Client: My target is a cupin type-2 domain-containing protein from Candidatus Peregrinibacteria, possibly just one domain of it: MSTVKITRPSPVHEDDRGIITDLINTAENPVYHIGMITFTKGAVRANHYHKVSEQYDYILEGSIELVTKETDHPDAEVQTVVMHPGDLAYIPANVIHAYRALTPATIIDMTTRSREATGYEDDTVRAEPIL

My starting design is an 81-residue minibinder: MSYADRLLERAQKIAKRMQEGKEPENYSKETVRQLLVTVAMVLISLGDVERVKRLMEIAQEDPSSKVVEEIEKILDSLEKQ

Co-folded model of the target and the binder:
């Protein structure tokens, strides 16, 4: 899957179950790492992409602007979405992403590559800021 | 069977495998991490923001036994529902 998706998991919206099902069925690239990241208002993070890792970010508190750009073609446009508590973002590999907190915010960050795996540092590629 | 139910069943199997014939100090760190991720995904799929936050706060304090204890409480609670 190469497209960013934003969903709201149950029980907030019945239609969100499709995205969560994809998480279960990704046996080839399971989530190996989970963390909690906090933002002060206005903080900007990331401005990078991952060569292999996929990322799932769940908004616990606050409002946060997610900005993404696909690296697959030169004409890719920057996409922007404002996320709120209960939203889940799926960010595939090779998609530049950055976050800007519009309020103090907290997210749960889940990734498919362990930070302890050999080559982890090579997976993250710094990109020209899109925020 | 719902996505949350499948995740819960998976978490219960991981927990049993983790505890099988072992003292808590001998639990595999990788297995504890997999259990943590799976339980967090269950809570997220249920929209249980309060328990996700508490679980992650405990996990960041870095005692494995505290994480497992909290996970067991969560799993017991979800089974009764």
């Amino acid at each position: 899957m190469s497209t960013v998706k934003i969903t709201r998991p149950s029980p907030v919206h019945e239609d969100d179950r499709g995205i969560i099902t994809d998480l279960i069925n990704t046996a080839e690239n399971p989530v190996y790492h989970i963390g909690m990241i906090t933002f002060t208002k206005g903080a900007v993070r990331a401005n990078h992409y991952h060569k292999v890792s996929e990322q799932y970010d769940y908004i616990l508190e606050g409002s946060i602007e997610l900005v993404t750009k696909e690296t697959d073609h030169p004409d890719a446009e920057v996409q922007t979405v404002v996320m709120h508590p209960g939203d889940l973002a799926y960010i595939p590999a090779n998609v530049i992403h950055a976050y800007r907190a519009l309020t103090p915010a907290t997210i749960i960050d889940m990734t498919t590559r362990s930070r302890e795996a050999t080559g982890y540092e090579d997976d993250t590629v710094r990109a020209e800021p899109i925020l | 069977m719902s996505y949350a139910d499948r995740l819960l069943e998976r978490a219960q199997k991981i927990a049993k495998r983790m505890q099988e014939g072992k003292e808590p100090e001998n639990y595999s760190k990788e297995t504890v991490r997999q259990l943590l991720v799976t339980v967090a995904m269950v809570l997220i799929s249920l929209g249980d923001v309060e328990r996700v936050k508490r679980l992650m706060e405990i996990a960041q304090e870095d005692p494995s036994s505290k994480v497992v204890e909290e996970i067991e409480k969560i799993l017991d609670s979800l089974e009764k529902q």

How does it sit?

Consultant: Every structure and binding outcome here is computed by a model that assesses predicted interfaces, and none is measured. Three binder helices meet a largely hydrophobic surface. On helix 1, Y3 rests on target I20 and I24. On helix 2, L36 and V37 cover target I34, I44 meets target Y58 and M110, and R33 forms a salt bridge with target E116. On helix 3, V49, V52 and M56 spread over target strand residues including L60 and I108, while K53 pairs with target E61 and Q60 hydrogen-bonds to the backbone of target M36. This design is our first reference, the best so far against which a variant is compared.

Client: What does S2G+Y3R+L36A+A40R do?

Consultant: It is predicted to bind far worse, with no reliable pose. Y3R puts a charge where a ring covers target I20 and I24. By target I34, L36A removes hydrophobic bulk and A40R adds a long, charged side chain. Any of these could hurt, as could the flexibility of G2.

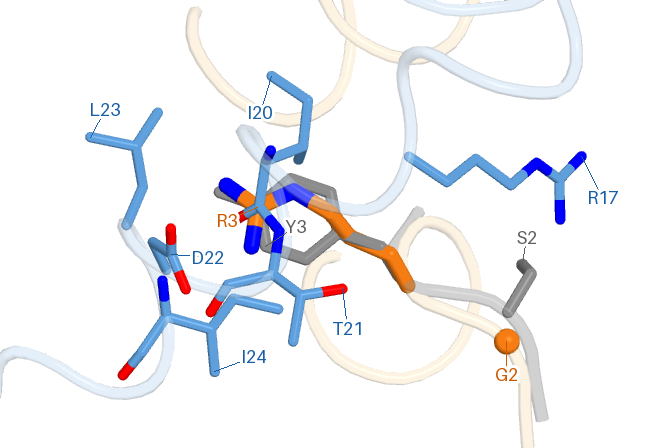
Y3R and S2G overlaid on the reference pose near target R17, I20 and I24, with old side chains gray, new ones orange and target residues blue. Only one of the repeated predictions is pictured each time, with dashes for its possible hydrogen bonds; only those that persist from model to model count as bonds in the text.

Client: And Y3T+A4S+N26G+V37I?

Consultant: Predicted affinity rises, and this becomes the reference. V37 touches target V31 and I34, whereas the larger I37 also reaches target Y32 and H33. T3 keeps target I20 and adds a hydrogen bond to target T21, though Q60 loses its backbone bond. S4 and G26 make no lasting contact. Fuller packing and the threonine hydroxyl plausibly help, but neither is tested alone.

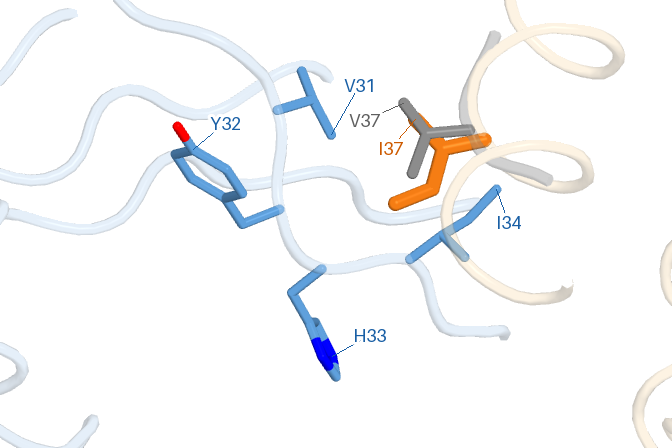
V37I beside target V31, Y32, H33 and I34.

Client: How about I44V+M56F?

Consultant: The modelled interaction gets much weaker, and no dependable pose emerges. In the reference, I44 lies against target Y58, L88 and M110, and M56 against target I34 and I108. Valine may leave a gap, while a rigid ring may not fit where flexible methionine does.

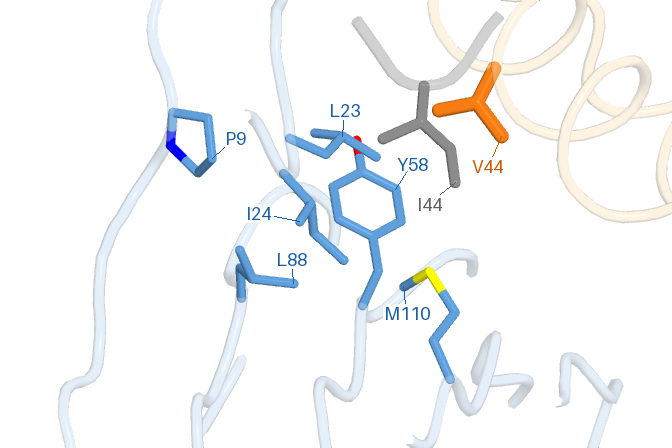
I44V among target Y58, L88 and M110.

Client: What happens with L7I+I37A+I44M+M56L?

Consultant: Predicted affinity falls sharply, and the model cannot settle on a placement. L7 only grazes target T26, but alanine at 37 is probably too short to span target V31 through I34. The changes at 44 and 56 also reshape central hydrophobic contacts, so the cause is unresolved.

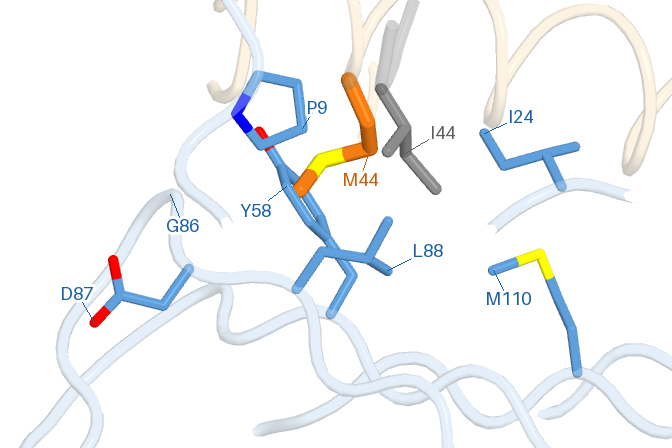
I44M superimposed on the reference pose near target Y58, L88 and M110.

Client: What about R6Q+R33L+K53R+M56L?

Consultant: That is predicted to diminish binding greatly. L33 loses the arginine's hydrogen bond to the backbone of target Y32. R53 bonds to the backbone of target L60 but gives up the salt bridge with target E61. L56 keeps target I34 and I108 and adds M36, and Q6 removes a positive charge near target R17. I infer that the lost polar contacts may outweigh those gains.

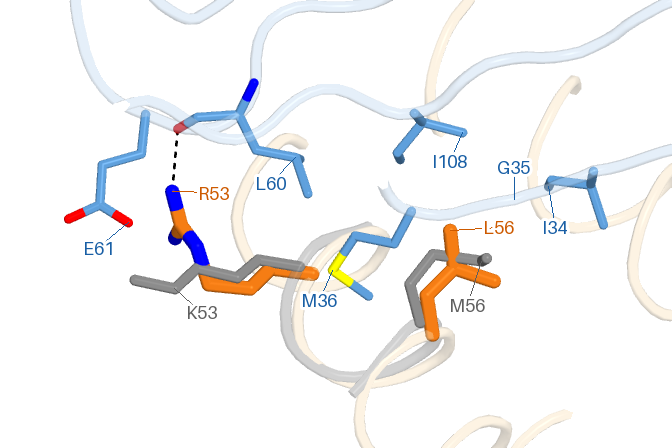
M56L and K53R with target I34, M36, L60, E61 and I108.

Client: How does L7F+Q60K fare?

Consultant: It is predicted to bind worse. F7 reaches target I20, but K60 lacks the glutamine's contact with target M36. The binder shifts, losing the T3 hydrogen bond and bringing its E50 near the similarly charged target E61. The new aromatic contact may come at the expense of the wider fit.

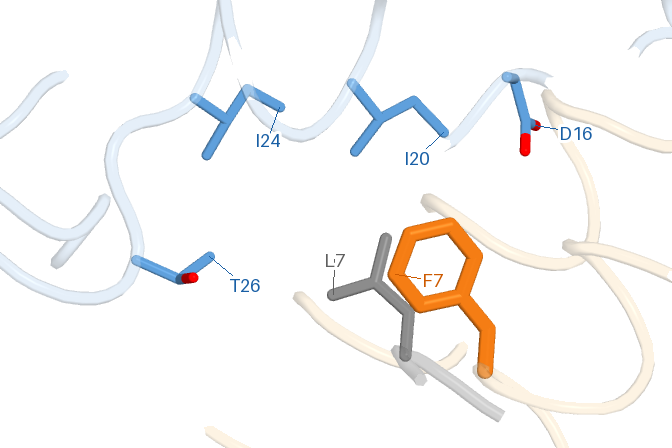
L7F near target D16, I20, I24 and T26.

Client: And Q34E+E79K?

Consultant: The modelled interaction gets much stronger, making this the reference, with the earlier changes retained. Neither position holds a steady target contact before or after, so direct contacts do not explain it. Elsewhere, T3, R6 and L7 settle onto target I24, while M41 leaves it and I44 leaves target M110. The altered charges may influence how the helices sit, but that is conjecture.

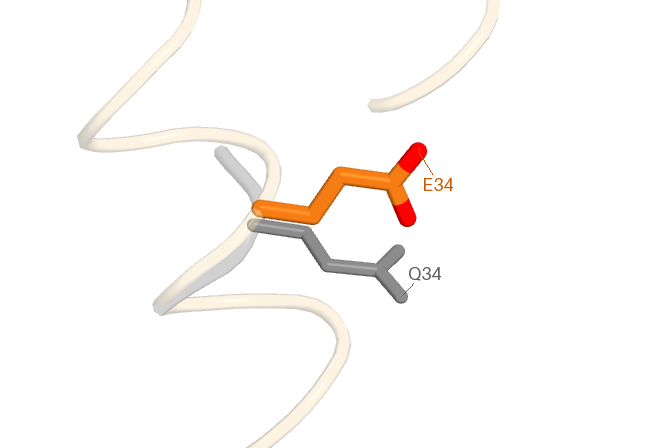
Q34E, with no target residue near enough to be drawn.

Client: What comes of S28D+M41R+E50K+Q60K?

Consultant: Predicted affinity drops steeply, with no trustworthy pose. In the reference, M41 nestles against target L23 and V31, an oily setting that should suit arginine poorly. Q60K again replaces the side chain touching target M36. Positions 28 and 50 have no regular contact to lose, though their charges could matter.

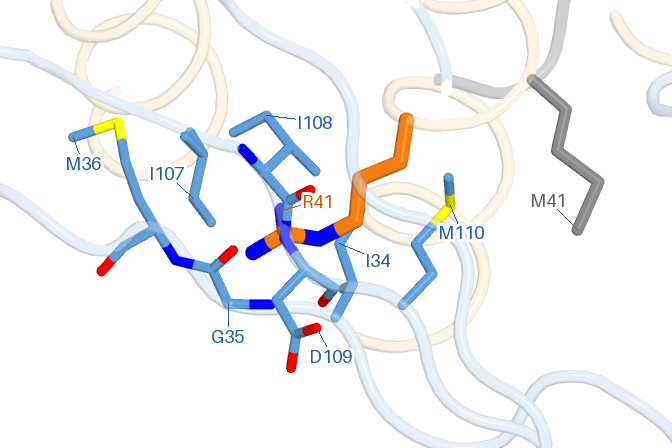
M41R overlaid on the reference pose, with target I34, M36, I108 and M110.

Client: What of R6K+L7M+R33D+V52K?

Consultant: This variant is predicted to bind much worse, and its placement is uncertain. V52K puts a charge at a hydrophobic contact with target Y58 and L60. Short, acidic D33 is unlikely to reproduce the arginine's packing and hydrogen bonds with target Y32. Both are suspects, although the milder changes at 6 and 7 also alter residues resting on target I24.

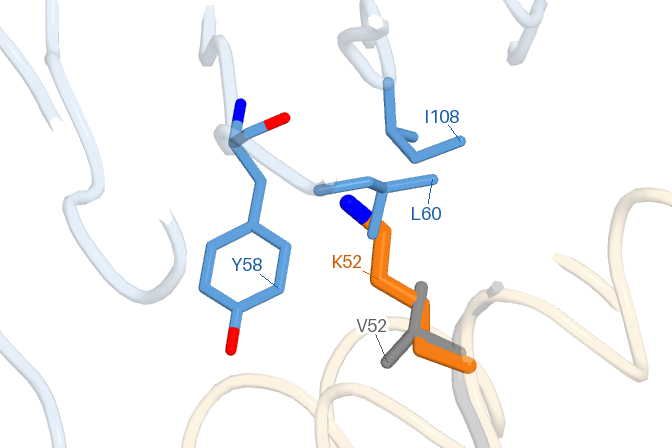
V52K placed on the reference pose beside target Y58, L60 and I108.

Client: And T3Y+D48E?

Consultant: The pair is predicted to diminish binding substantially. T3 hydrogen-bonds to target D16 in the reference and touches target I20 and I24. Y3 still contacts D16 and I20 but loses the bond and I24, and binder R10 loses its bond to that isoleucine's backbone. E48 gives up a faint contact with target Y58. Tyrosine may be unseating helix 1.

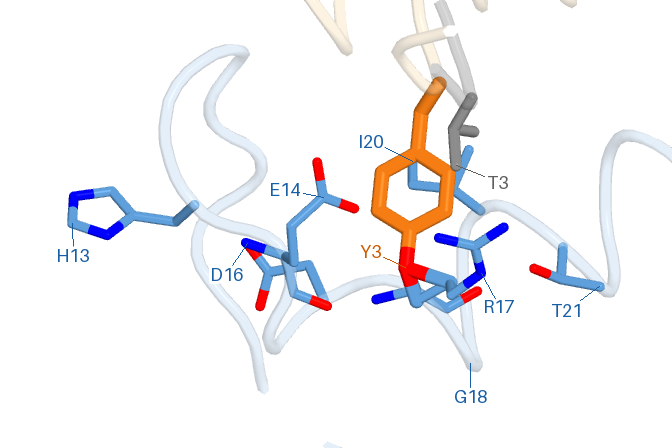
T3Y near target D16, I20 and T21.

Client: How about M41T+D48V?

Consultant: The modelled interaction gets far weaker, without a convincing pose. Threonine is shorter and more polar than methionine, so it may fail to cover target L23 and V31. D48 only brushes target Y58, but valine could disturb the binder loop it occupies.

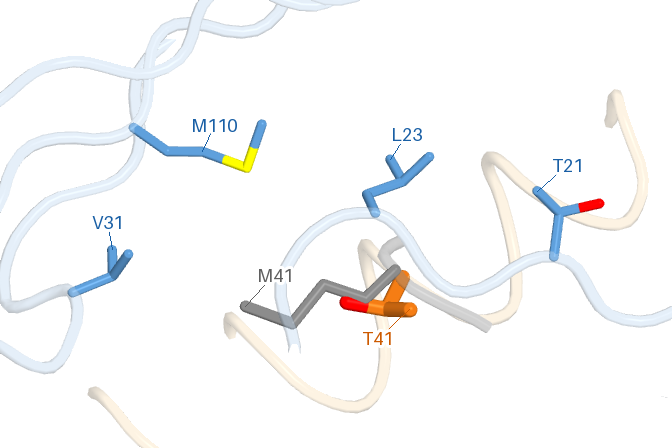
M41T with target T21, L23, V31 and M110.

Client: What does R6Q+R33K+L46R+K53E give?

Consultant: A large fall in predicted affinity, and no reliable pose. K53E turns the salt-bridge partner of target E61 into a likely source of repulsion. K33 keeps the charge but lacks arginine's broad hydrogen-bonding group for target Y32. Q6 alters a contact with target I24, and R46 adds charge near target S10 and P11. Their effects cannot be separated.

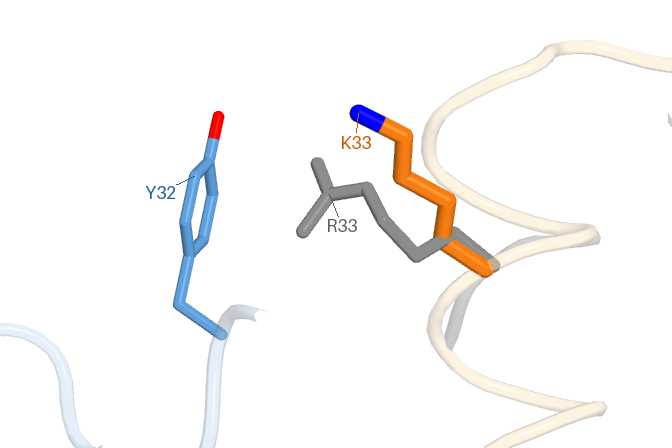
R33K superimposed on the reference pose next to target Y32.

Client: And G47A+D48N+K53N+E57K?

Consultant: It is predicted to bind far worse, with the docking left unresolved. Neutral N53 cannot form the salt bridge to target E61. The other positions contact the target only lightly, though the loop between helices 2 and 3 may need the backbone freedom of G47.

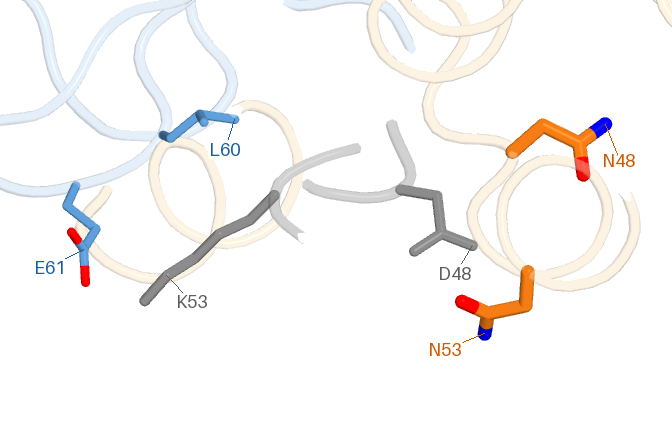
K53N and D48N laid over the reference pose, with target L60 and E61.

Client: What about L36I+V49M?

Consultant: Predicted affinity falls a long way, and the model finds no secure placement. L36 lies against target I34, and V49 against target Y58 and L60. Both replacements stay hydrophobic, which suggests that shape matters too: isoleucine branches closer to the backbone than leucine, and methionine is longer than valine.

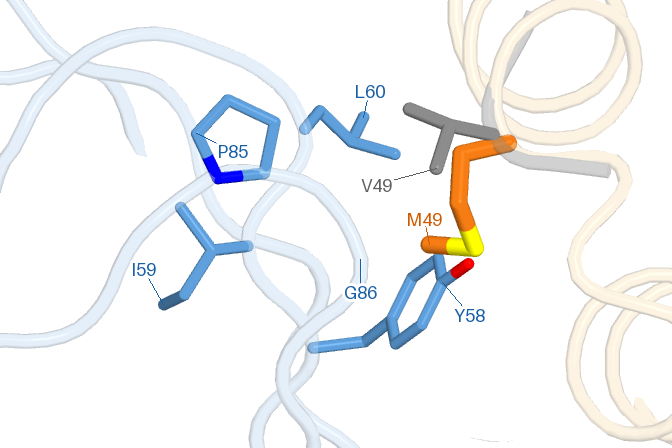
V49M overlaid on the reference pose near target Y58, L60 and P85.

Client: How does T3Y+D5E+V49H+D62N do?

Consultant: The modelled interaction gets weaker. H49 keeps the valine's partners, reaches target P85, and hydrogen-bonds to target Y58 and the backbone of target L60. Y3, however, trades target D16, I20 and I24 for G18, and R6 also leaves I24. E5 and N62 make no lasting contact. The losses on helix 1 may mask a useful histidine, but nothing isolates it.

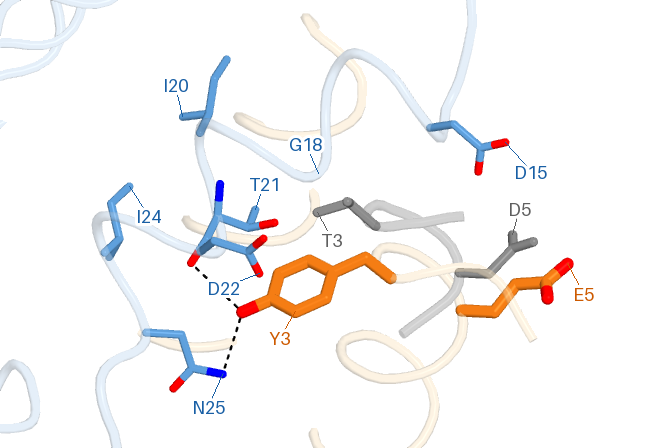
T3Y and D5E near target G18, I20 and I24.

Client: And L46W+E57Y?

Consultant: These changes are predicted to diminish binding severely. L46 skims target S10 and P11, whereas W46 leans on target R17 and I20. Y57 only grazes target M36, as the glutamate does. The pose moves, with T3 leaving target I20 and I24, and R6 leaving I24 too. The bulky tryptophan may be displacing helix 1.

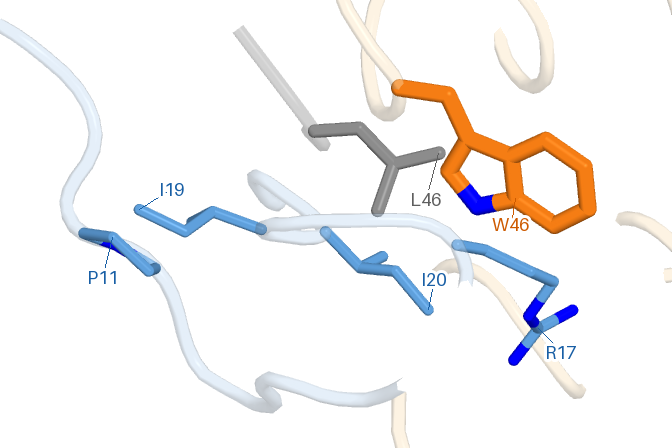
L46W beside target P11, R17 and I20.

Client: What happens with T3Y+V49I?

Consultant: It is predicted to bind much worse and lacks a dependable pose. Tyrosine again replaces the threonine bonded to target D16, and isoleucine adds bulk against target Y58 and L60. Every variant restoring Y3 has lower predicted affinity, though always with other changes present.

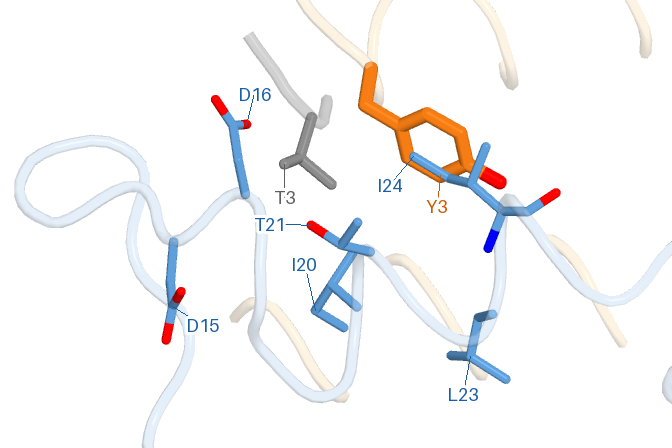
T3Y placed on the reference pose near target D16, I20 and I24.

Client: And M1Q+I37Y+A40G+V49I?

Consultant: Predicted affinity falls heavily, with no credible placement. Tyrosine may be too large for the space I37 fills along target V31 through I34, and G40 could loosen helix 2. V49I again enlarges the side chain facing target Y58 and L60, while M1 has no steady contact to lose.

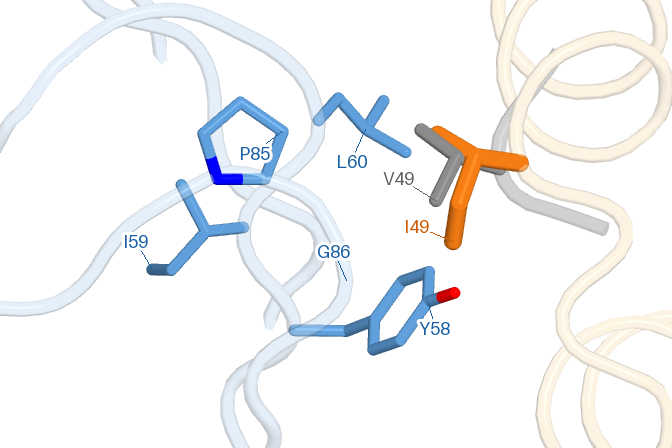
V49I superimposed on the reference pose beside target Y58, L60 and P85.

Client: Which design comes out best overall?

Consultant: The one carrying Y3T+A4S+N26G+Q34E+V37I+E79K. It is predicted to bind far better than the start, and its modelled interface is confident. Its sequence is: MSTSDRLLERAQKIAKRMQEGKEPEGYSKETVRELLITVAMVLISLGDVERVKRLMEIAQEDPSSKVVEEIEKILDSLKKQ

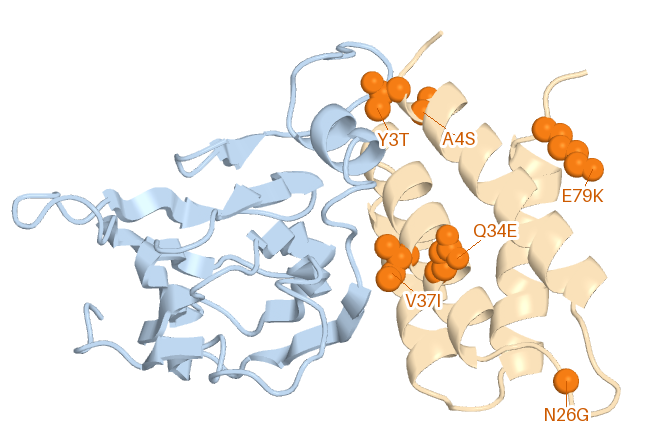
The final complex, with the target pale blue, the binder pale orange and side chains that differ from the start shown as orange spheres.

Client: So what does this target want from a binder?

Consultant: The predictions favor closely fitted hydrophobic side chains on helices 2 and 3: L36 and I37 over target V31 through I34, M41 against target L23 and V31, I44 against target Y58 and L88, V49 and V52 against target Y58 and L60, and M56 against target I34 and I108. On helix 1, they favor a small, hydrogen-bonding T3 by target D16, with R6, L7 and R10 gathered around target I24. Around that core, they favor R33 for target Y32, K53 for target E61 and Q60 beside target M36. The E34 and K79 pair is also favored, for reasons the contacts leave unclear.

They weigh against charges in the hydrophobic patch, resizing or reshaping its side chains further, losing the partners of target Y32 and E61, and large rings at binder positions 3, 7 or 46. Since every variant combines changes, these preferences for individual positions remain inferences.